# Reading the interface of a nanobody against 5-formyltetrahydrofolate cyclo-ligase

Target, the cyclo-ligase from Rhodospirillales: MTADKDSLRSHLRMDRRRAHHFWGGKAALQVQDHVLRHLEKSEDRIVAGYWPIGSEMDPRPLMMTLQDRGEHLALPVVTAIEAPLAFRSFTFADDLQPGLCSTQEPLPGQPFVRPTLLLVPLLGFDKRGFRLGQGGGYYDRTLADLRANGAIQAIGLAYAVQQIDKLPDEAHDQKLDAIVTEEGFIKP

Starting nanobody: QVQLQESGGGLVQAGGSLRLSCAASGSSFIIDIMGWYRQAPGKEREFVAGIVRDGITGYADSVKGRFTISRDNAKNTVYLQMNSLKPEDTAVYYCAVDVIDDSDPETSDRPEIKYWGQGTQVTVSS

A model of the two together, with the target as the first chain:
């Protein structure tokens, strides 16, 4: 099971890297447009994005547009290995610092917040809403924790090439509420 | 390390054709992505065309249907056939390659292309 997922991660990482190099900047704008078409303006929404690593779909054009229209942003913070992610408030005027997992995180002076919308990076997804991540399990634990304590909408951002017919899944895996690629909006 | 040598640039009349080539040499890396980027004066560098080891291609919308990318894996050489050239195609064209590096998936998955040529000038006169 784990070895099968690791082999699939390597293949999907190569496909994502190729798509990123060919279409990454244009794809990020297309993803922004597809999300915004399906997402009404809200002053009460707290949107947790991510600072992209490697060839991850870049959410920053979308995040900047959401900030410009008055929505609140957050970024994830790794507080402990194998723990759910925490989230700190963020604006594009803020400085960032390196985190535990080669991520960029808000400075410690930024308050912790609870997101109501989570943008989720991934290596692979299927139409059922399951995703394959880097293997640390952070987003599955985080979604389980957030959903146990309130409503949250989770949107995966990806290139279309990252779609698999059926991912291997486990009982504790968390489904995304939507996946958005450069090709459109997918509701599981 | 990978070293890149571009050739084939020059001056051409609008409507004409040019063929760029770029040979990659160096150590025992597996080259997956080979491609072309261009930079016009006062503009940012932009993607033109790319081709991966197994032959999948990608093109910028502005060149689709006019440019054709191909590669010779035995020679580690990428070609860009540029037809129906327009004055807005005038730019320095850069060969770029990316390699498979399995030593650390996080670092090998960097978004920036690592190896670039010195560039070749393409000038399309009206």
């Amino acid at each position: 099971m784990t070895a099968d997922k690791d082999s699939l991660r390597s293949h999907l990482r190569m496909d994502r890297r190729r798509a990123h190099h060919f279409w990454g900047g244009k794809a990020a704008l297309q993803v922004q447009d597809h999300v915004l078409r399906h997402l009404e303006k809200s002053e009460d929404r707290i949107v947790a994005g991510y600072w992209p690593i490697g060839s991850e779909m870049d959410p920053r054009p979308l995040m900047m547009t959401l900030q410009d229209r008055g929505e609140h942003l957050a970024l994830p913070v790794v507080t402990a290995i194998e723990a759910p992610l925490a989230f700190r408030s963020f604006t594009f005027a803020d400085d960032l610092q390196p985190g535990l997992c080669s991520t960029q995180e808000p400075l410690p002076g930024q308050p912790f917040v609870r997101p109501t919308l989570l943008l989720v990076p991934l290596l692979g997804f299927d139409k059922r809403g399951f995703r394959l991540g880097q293997g640390g399990g952070y987003y599955d634990r985080t979604l389980a924790d957030l959903r146990a304590n309130g409503a949250i909408q989770a949107i995966g951002l990806a290139y279309a090439v990252q779609q698999i017919d059926k991912l291997p899944d486990e009982a504790h895996d968390q489904k995304l509420d939507a996946i958005v690629t450069e090709e459109g909006f997918i509701k599981p | 390390q990978v070293q890149l040598q571009e050739s084939g640039g020059g001056l051409v009349q609008a409507g004409g054709s040019l063929r760029l080539s770029c040979a990659a040499s160096g150590s025992s890396f597996i080259i997956d992505i080979m491609g072309w980027y261009r930079q016009a004066p006062g503009k940012e560098r932009e993607f033109v065309a790319g081709i991966v080891r197994d032959g999948i291609t990608g093109y910028a919308d502005s060149v689709k249907g006019r440019f054709t990318i191909s590669r010779d894996n035995a020679k580690n050489t990428v070609y860009l056939q540029m037809n129906s050239l327009k004055p807005e195609d005038t730019a320095v064209y850069y060969c770029a390659v990316d390699v498979i590096d399995d030593s650390d998936p996080e670092t090998s998955d960097r978004p920036e292309i690592k190896y670039w040529g010195q560039g070749t000038q393409v000038t399309v006169s009206s």

The target site was a basic helical surface bearing Arg13, Arg16, Arg17, Arg18 and Lys26, interspersed with Met14, His20, His21 and Phe22, beside a loop containing Gly54 and Ser55. Numbering is sequential along each chain and follows no antibody scheme. All structures and binding changes were computed, and none was checked by experiment.

## 1. p.Asp54Trp/p.Pro111Leu

The p.Asp54Trp/p.Pro111Leu variant merited a look because it was predicted to impair binding severely relative to the starting baseline. Binder Asp54 in CDR2 had formed a salt bridge with target Arg18, while Pro111 in CDR3 rested against target His20 and Gly54. No reliable pose emerged, so lost charge and added bulk were only plausible explanations.

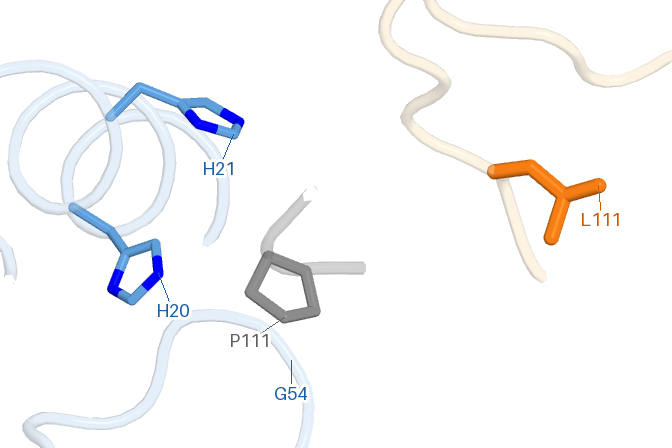
The p.Pro111Leu mutation overlaid on the earlier pose near target His20, His21 and Gly54, with the old side chain gray, the new one orange and target residues blue. Throughout, dashed lines are the polar contacts of just the one model drawn; the discussion ignores those that don't recur across predictions.

## 2. p.Val52Ala/p.Asp98Glu

With p.Val52Ala/p.Asp98Glu installed, the nanobody was predicted to be far inferior. Its Val52 had packed against target Arg18 and Phe22, and its Asp98 had paired with target Arg17. Alanine offers less packing surface, and glutamate's extra length may have misplaced the charge, but the modelled complex was too uncertain to tell.

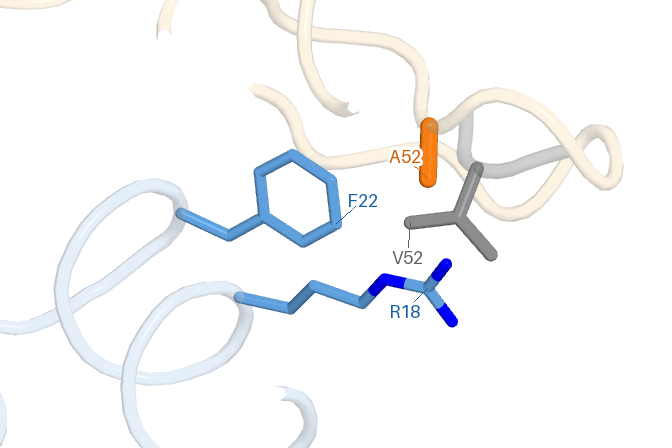
The p.Val52Ala mutation beside target Arg18 and Phe22.

## 3. p.Asp98Asn/p.Ile100Val

Swapping in p.Asp98Asn/p.Ile100Val left a much weaker predicted binder, with no dependable placement. Binder Ile100 had only grazed target Met14, so neutralizing the Asp98 salt bridge to target Arg17 seemed the likelier cause, though neither mutation was tested alone.

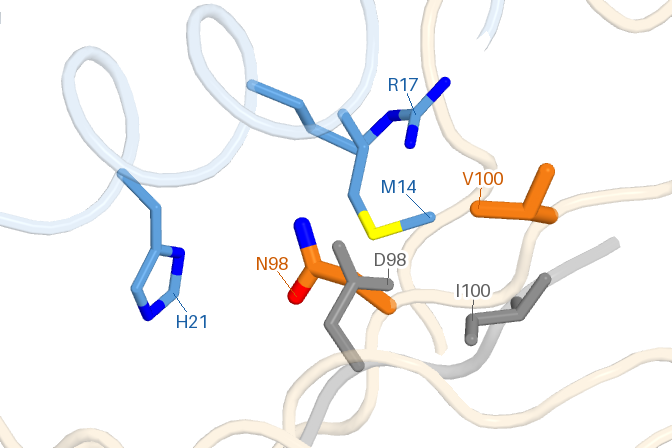
The p.Asp98Asn/p.Ile100Val mutations with target Met14, Arg17 and His21.

## 4. p.Pro105Ala/p.Pro111Asp

Under p.Pro105Ala/p.Pro111Asp, computed affinity moved sharply downward. Binder Pro105 had leaned on target Arg13, and binder Pro111 on target His20 and Gly54. Removing both prolines may have loosened CDR3, or the new carboxylate may have suited a packing position poorly. There was no trustworthy pose to check.

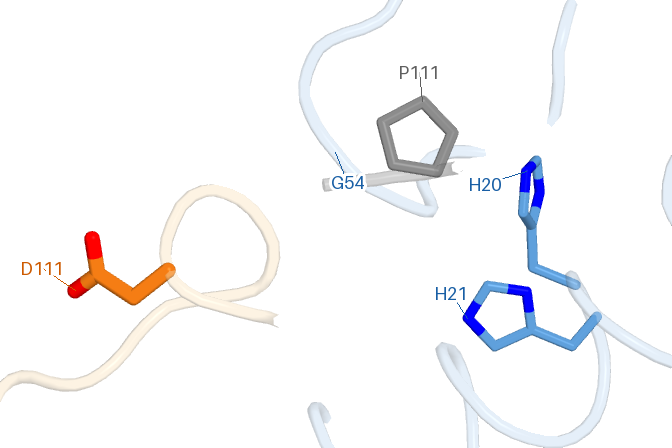
The p.Pro111Asp mutation overlaid on the earlier pose near target His20, His21 and Gly54.

## 5. p.Arg110Ser/p.Ile113Pro

Taken as a pair, p.Arg110Ser/p.Ile113Pro appeared to favor binding in the model and became the baseline. Binder Arg110 had made a backbone hydrogen bond to target Arg17, whereas serine only brushed target Arg17, His21 and Gly54. Binder Pro113 kept isoleucine's packing against that histidine.

Elsewhere, target Arg17 gained packing from binder Asp98 and a backbone hydrogen bond from binder Val99. Removing a positive charge near this basic helix may have helped, as may stiffening the loop with proline.

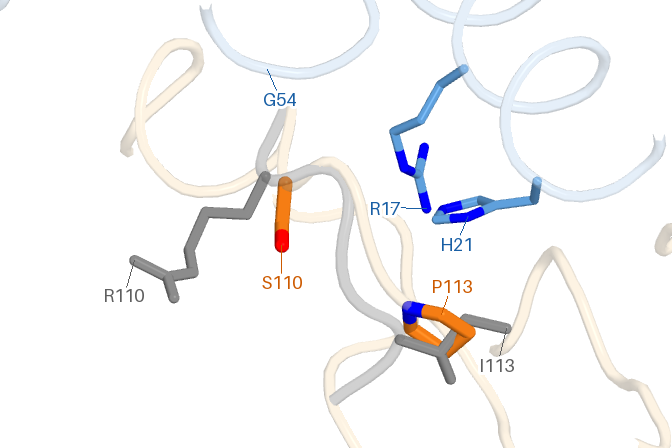
The p.Arg110Ser/p.Ile113Pro mutations with target Arg17, His21 and Gly54.

## 6. p.Asp32Ala/p.Asp98Asn

The p.Asp32Ala/p.Asp98Asn variant, modelled with the target, was seemingly a far weaker binder and lacked a credible pose. Binder Asp32 in CDR1 had bridged to target Arg18, while binder Asp98 engaged target Arg17 and His21. Asparagine can still hydrogen-bond, but neither replacement can form a salt bridge, again suggesting that charge mattered.

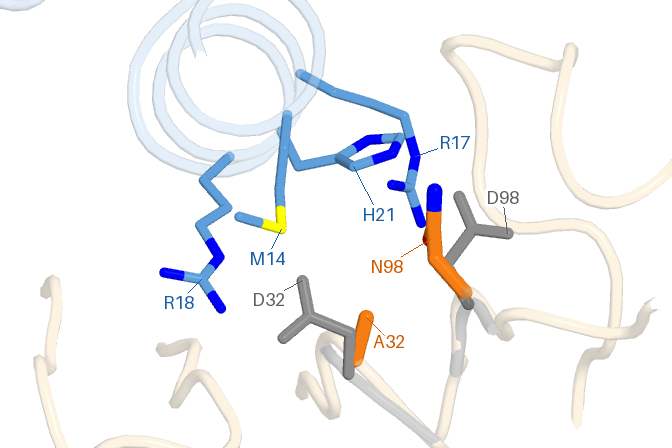
The p.Asp32Ala/p.Asp98Asn mutations overlaid on the earlier pose near target Met14, Arg17, Arg18 and His21.

## 7. p.Glu106Pro/p.Ser110Asp

The p.Glu106Pro/p.Ser110Asp pair deserved attention because it greatly impaired predicted binding. Binder Glu106 had scarcely reached target Ser102, and binder Ser110 made only glancing contacts, so the old interface did not explain the loss. No convincing complex emerged, possibly because proline distorted CDR3.

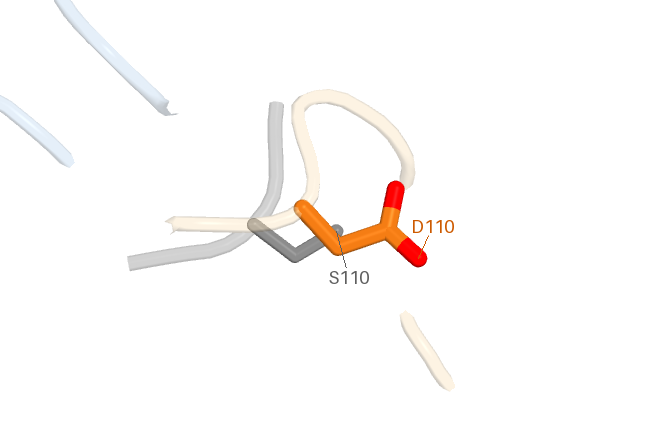
The p.Ser110Asp mutation, with no target residue close enough to draw.

## 8. p.Asp109Asn/p.Ser110Arg

With p.Asp109Asn/p.Ser110Arg installed, the binder was predicted to be much poorer and could not be placed reliably. Its Asp109 had tied the target's helix and loop together, packing against Arg13, Gly54 and Ser55, salt-bridging Arg16 and hydrogen-bonding to Ser55. Neutralizing it while restoring the neighboring arginine probably spoiled the charge match.

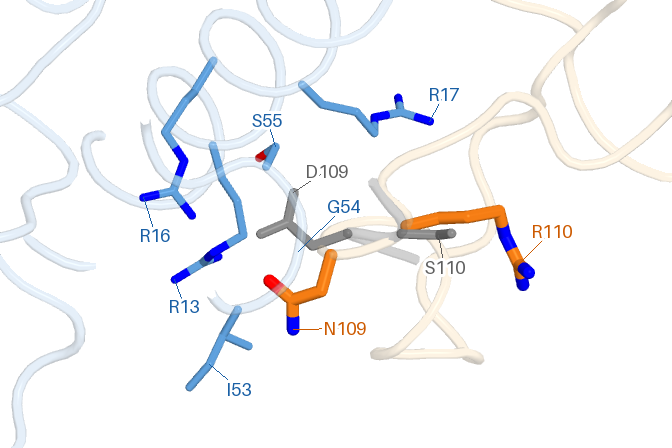
The p.Asp109Asn/p.Ser110Arg mutations with target Arg13, Arg16, Arg17 and Ser55.

## 9. p.Gly50Tyr/p.Ser108Trp

Swapping in p.Gly50Tyr/p.Ser108Trp left the nanobody far weaker by prediction. Its Gly50 had just reached target Phe22, and its Ser108 had made a backbone hydrogen bond to target Arg17. Large aromatic rings may have crowded these spots, although the resulting geometry was uncertain.

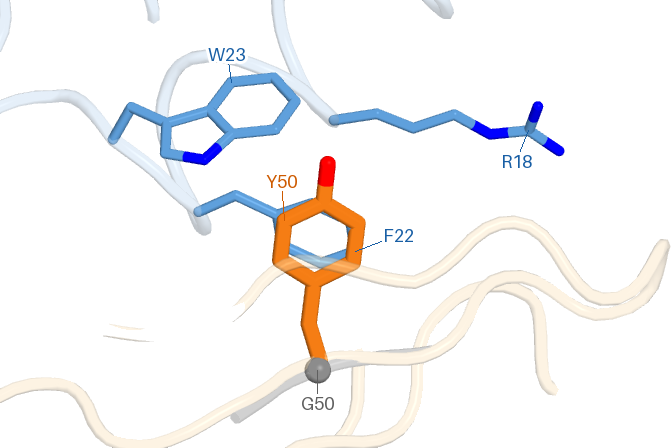
The p.Gly50Tyr mutation overlaid on the earlier pose near target Arg18, Phe22 and Trp23.

## 10. p.Asp54Asn/p.Asp109Tyr

Under p.Asp54Asn/p.Asp109Tyr, expected affinity fell steeply, and no clear binding mode remained. The mutations removed the binder's acids facing target Arg18 and Arg16, respectively. Tyrosine may also have been too large to reproduce aspartate's hydrogen bonding with target Ser55.

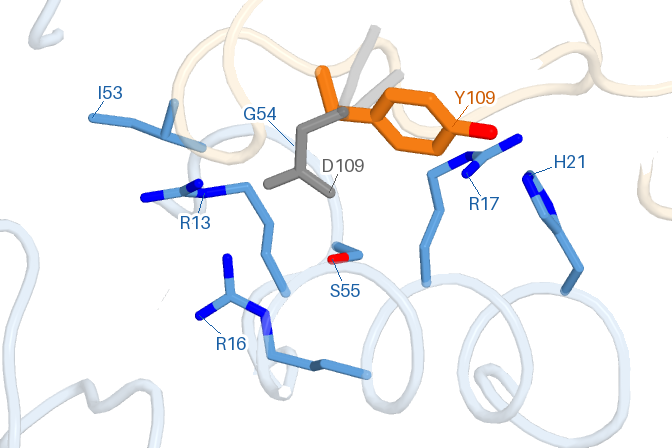
The p.Asp109Tyr mutation overlaid on the earlier pose near target Arg13, Arg16, Gly54 and Ser55.

## 11. p.Val52Thr/p.Pro111Ala

Taken together, p.Val52Thr/p.Pro111Ala appeared to favor computed binding, and both joined the baseline. Threonine, branched like valine but more polar, preserved packing against target Arg18 and Phe22. Binder Pro111 had packed against target Gly54, which alanine merely skimmed.

Binder Ile33 gained packing with target Phe22, but target Arg17 lost its packing with binder Asp98 and its hydrogen bond with binder Val99. These mixed changes did not clearly explain the gain.

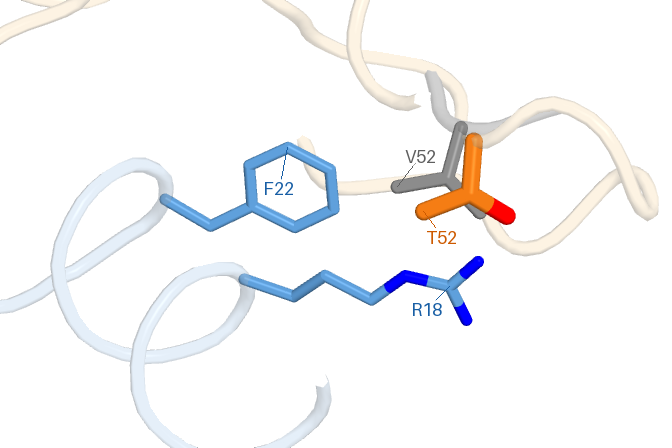
The p.Val52Thr mutation beside target Arg18 and Phe22.

## 12. p.Thr52His/p.Glu112Asp

Modelled with the target, p.Thr52His/p.Glu112Asp seemed a much weaker binder, without a reliable pose. Binder Glu112 had only lightly contacted target His21. Suspicion therefore fell on position 52, where a histidine ring might not have fitted against target Arg18 and Phe22 as threonine had.

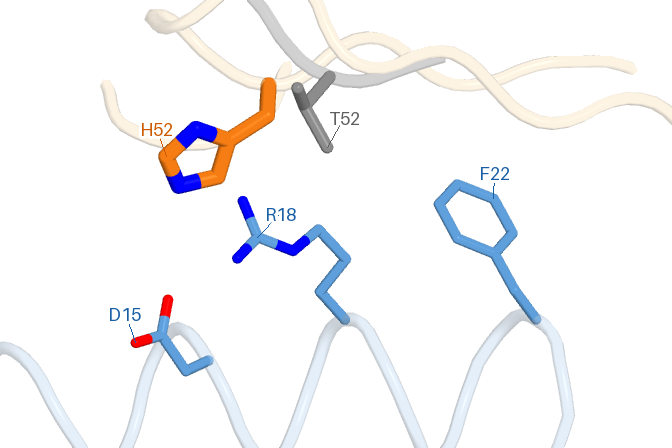
The p.Thr52His mutation with target Asp15, Arg18 and Phe22.

## 13. p.Val99Ile/p.Ser108Asn

The p.Val99Ile/p.Ser108Asn variant merited a look because it improved predicted binding, becoming the baseline. Both positions went from marginal contact with target Arg17 to backbone hydrogen bonds with it. That arginine also gained a backbone hydrogen bond from binder Thr107 and packing from binder Ile33 and Asp98, although Ile33 stopped packing against target His21. Since the new bonds used the backbone, the side chains probably acted by reshaping CDR3.

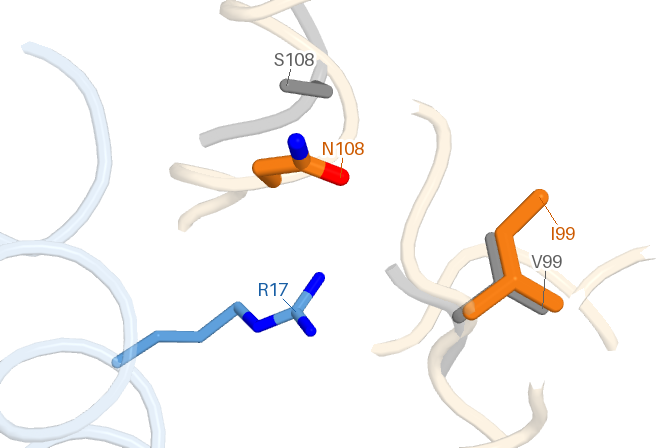
The p.Val99Ile/p.Ser108Asn mutations around target Arg17.

## 14. p.Ile51Leu/p.Pro113Arg

With p.Ile51Leu/p.Pro113Arg installed, the binder was predicted to be far inferior. Its Leu51 grazed target Phe22 as isoleucine had, but its Arg113 gave up proline's packing against target His21 and found no stable partner. Binder Ile33 shifted from target Arg17 to His21, binder Asp98 lost its hydrogen bond to that histidine, and binder Asp32 lost packing with target Met14. A flexible cation replacing proline may have unsettled the loop.

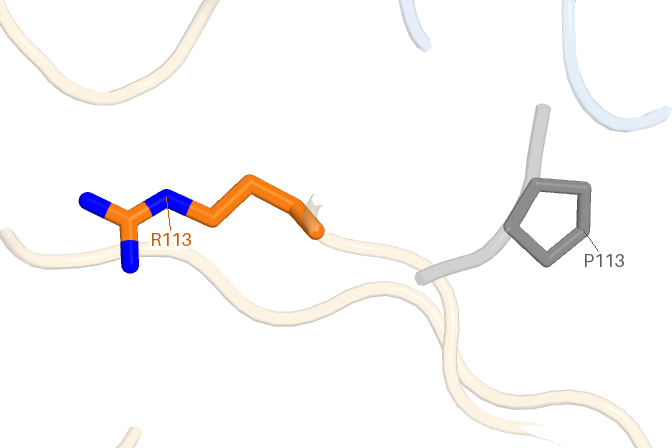
The p.Pro113Arg mutation, with the old binder overlaid on the new pose and no target residue close enough to draw.

## 15. p.Ser110Lys/p.Pro113Trp

Swapping in p.Ser110Lys/p.Pro113Trp left a much weaker predicted binder. The backbone hydrogen bond from binder position 110 moved from target His21 to Arg17, while tryptophan packed against and hydrogen-bonded to that histidine. Binder Ala111 gained packing with target His20 and Ser55. However, target Met14 lost packing with binder Asp32, as did target Arg17 with binder Ile33 and Asp98. Those losses, or lysine's charge, may have outweighed the gains.

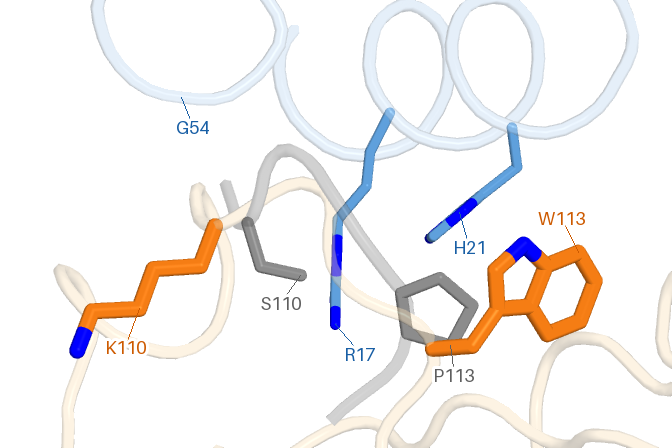
The p.Ser110Lys/p.Pro113Trp mutations with target Arg17, His21 and Gly54.

## What this target wants

The best design was variant 13, carrying p.Val52Thr/p.Val99Ile/p.Ser108Asn/p.Arg110Ser/p.Pro111Ala/p.Ile113Pro. Its interface was confidently modelled, and its predicted binding was far better than the starting nanobody's.

Final sequence: QVQLQESGGGLVQAGGSLRLSCAASGSSFIIDIMGWYRQAPGKEREFVAGITRDGITGYADSVKGRFTISRDNAKNTVYLQMNSLKPEDTAVYYCAVDIIDDSDPETNDSAEPKYWGQGTQVTVSS

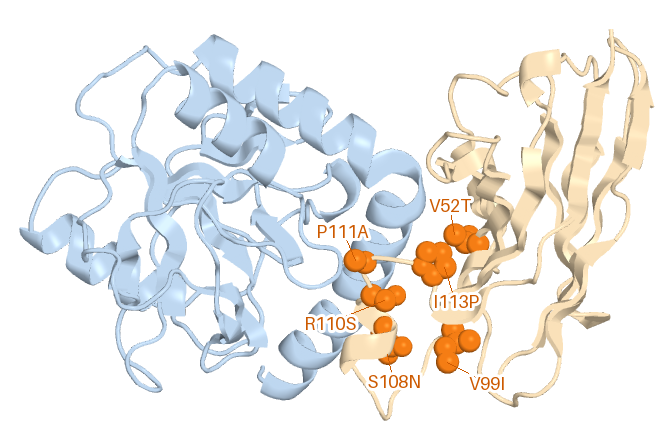
The final complex, with the target pale blue, the binder pale orange and mutated side chains as orange spheres.

The predictions favored aspartates facing the target's basic residues: binder Asp32 against Arg17 and Arg18, Asp54 against Arg18, Asp98 against Arg17, and Asp109 against Arg16. They also favored a CDR3 backbone that hydrogen-bonded to target Arg17 and His21. In the framework, binder Phe47 packed against target Phe22 and binder Asp61 paired with target Lys26, though neither was varied.

Elsewhere on the binder, the predicted preferences were for hydrophobic Ile33 and a compact branched residue at 52 against target Arg18 and Phe22, small neutral residues at 110 and 111, and proline at 113. Because mutations came in pairs, these remained inferences, but the predictions argued against neutralizing the interface aspartates, putting cations at 110 or 113, or crowding the interface with large aromatic rings.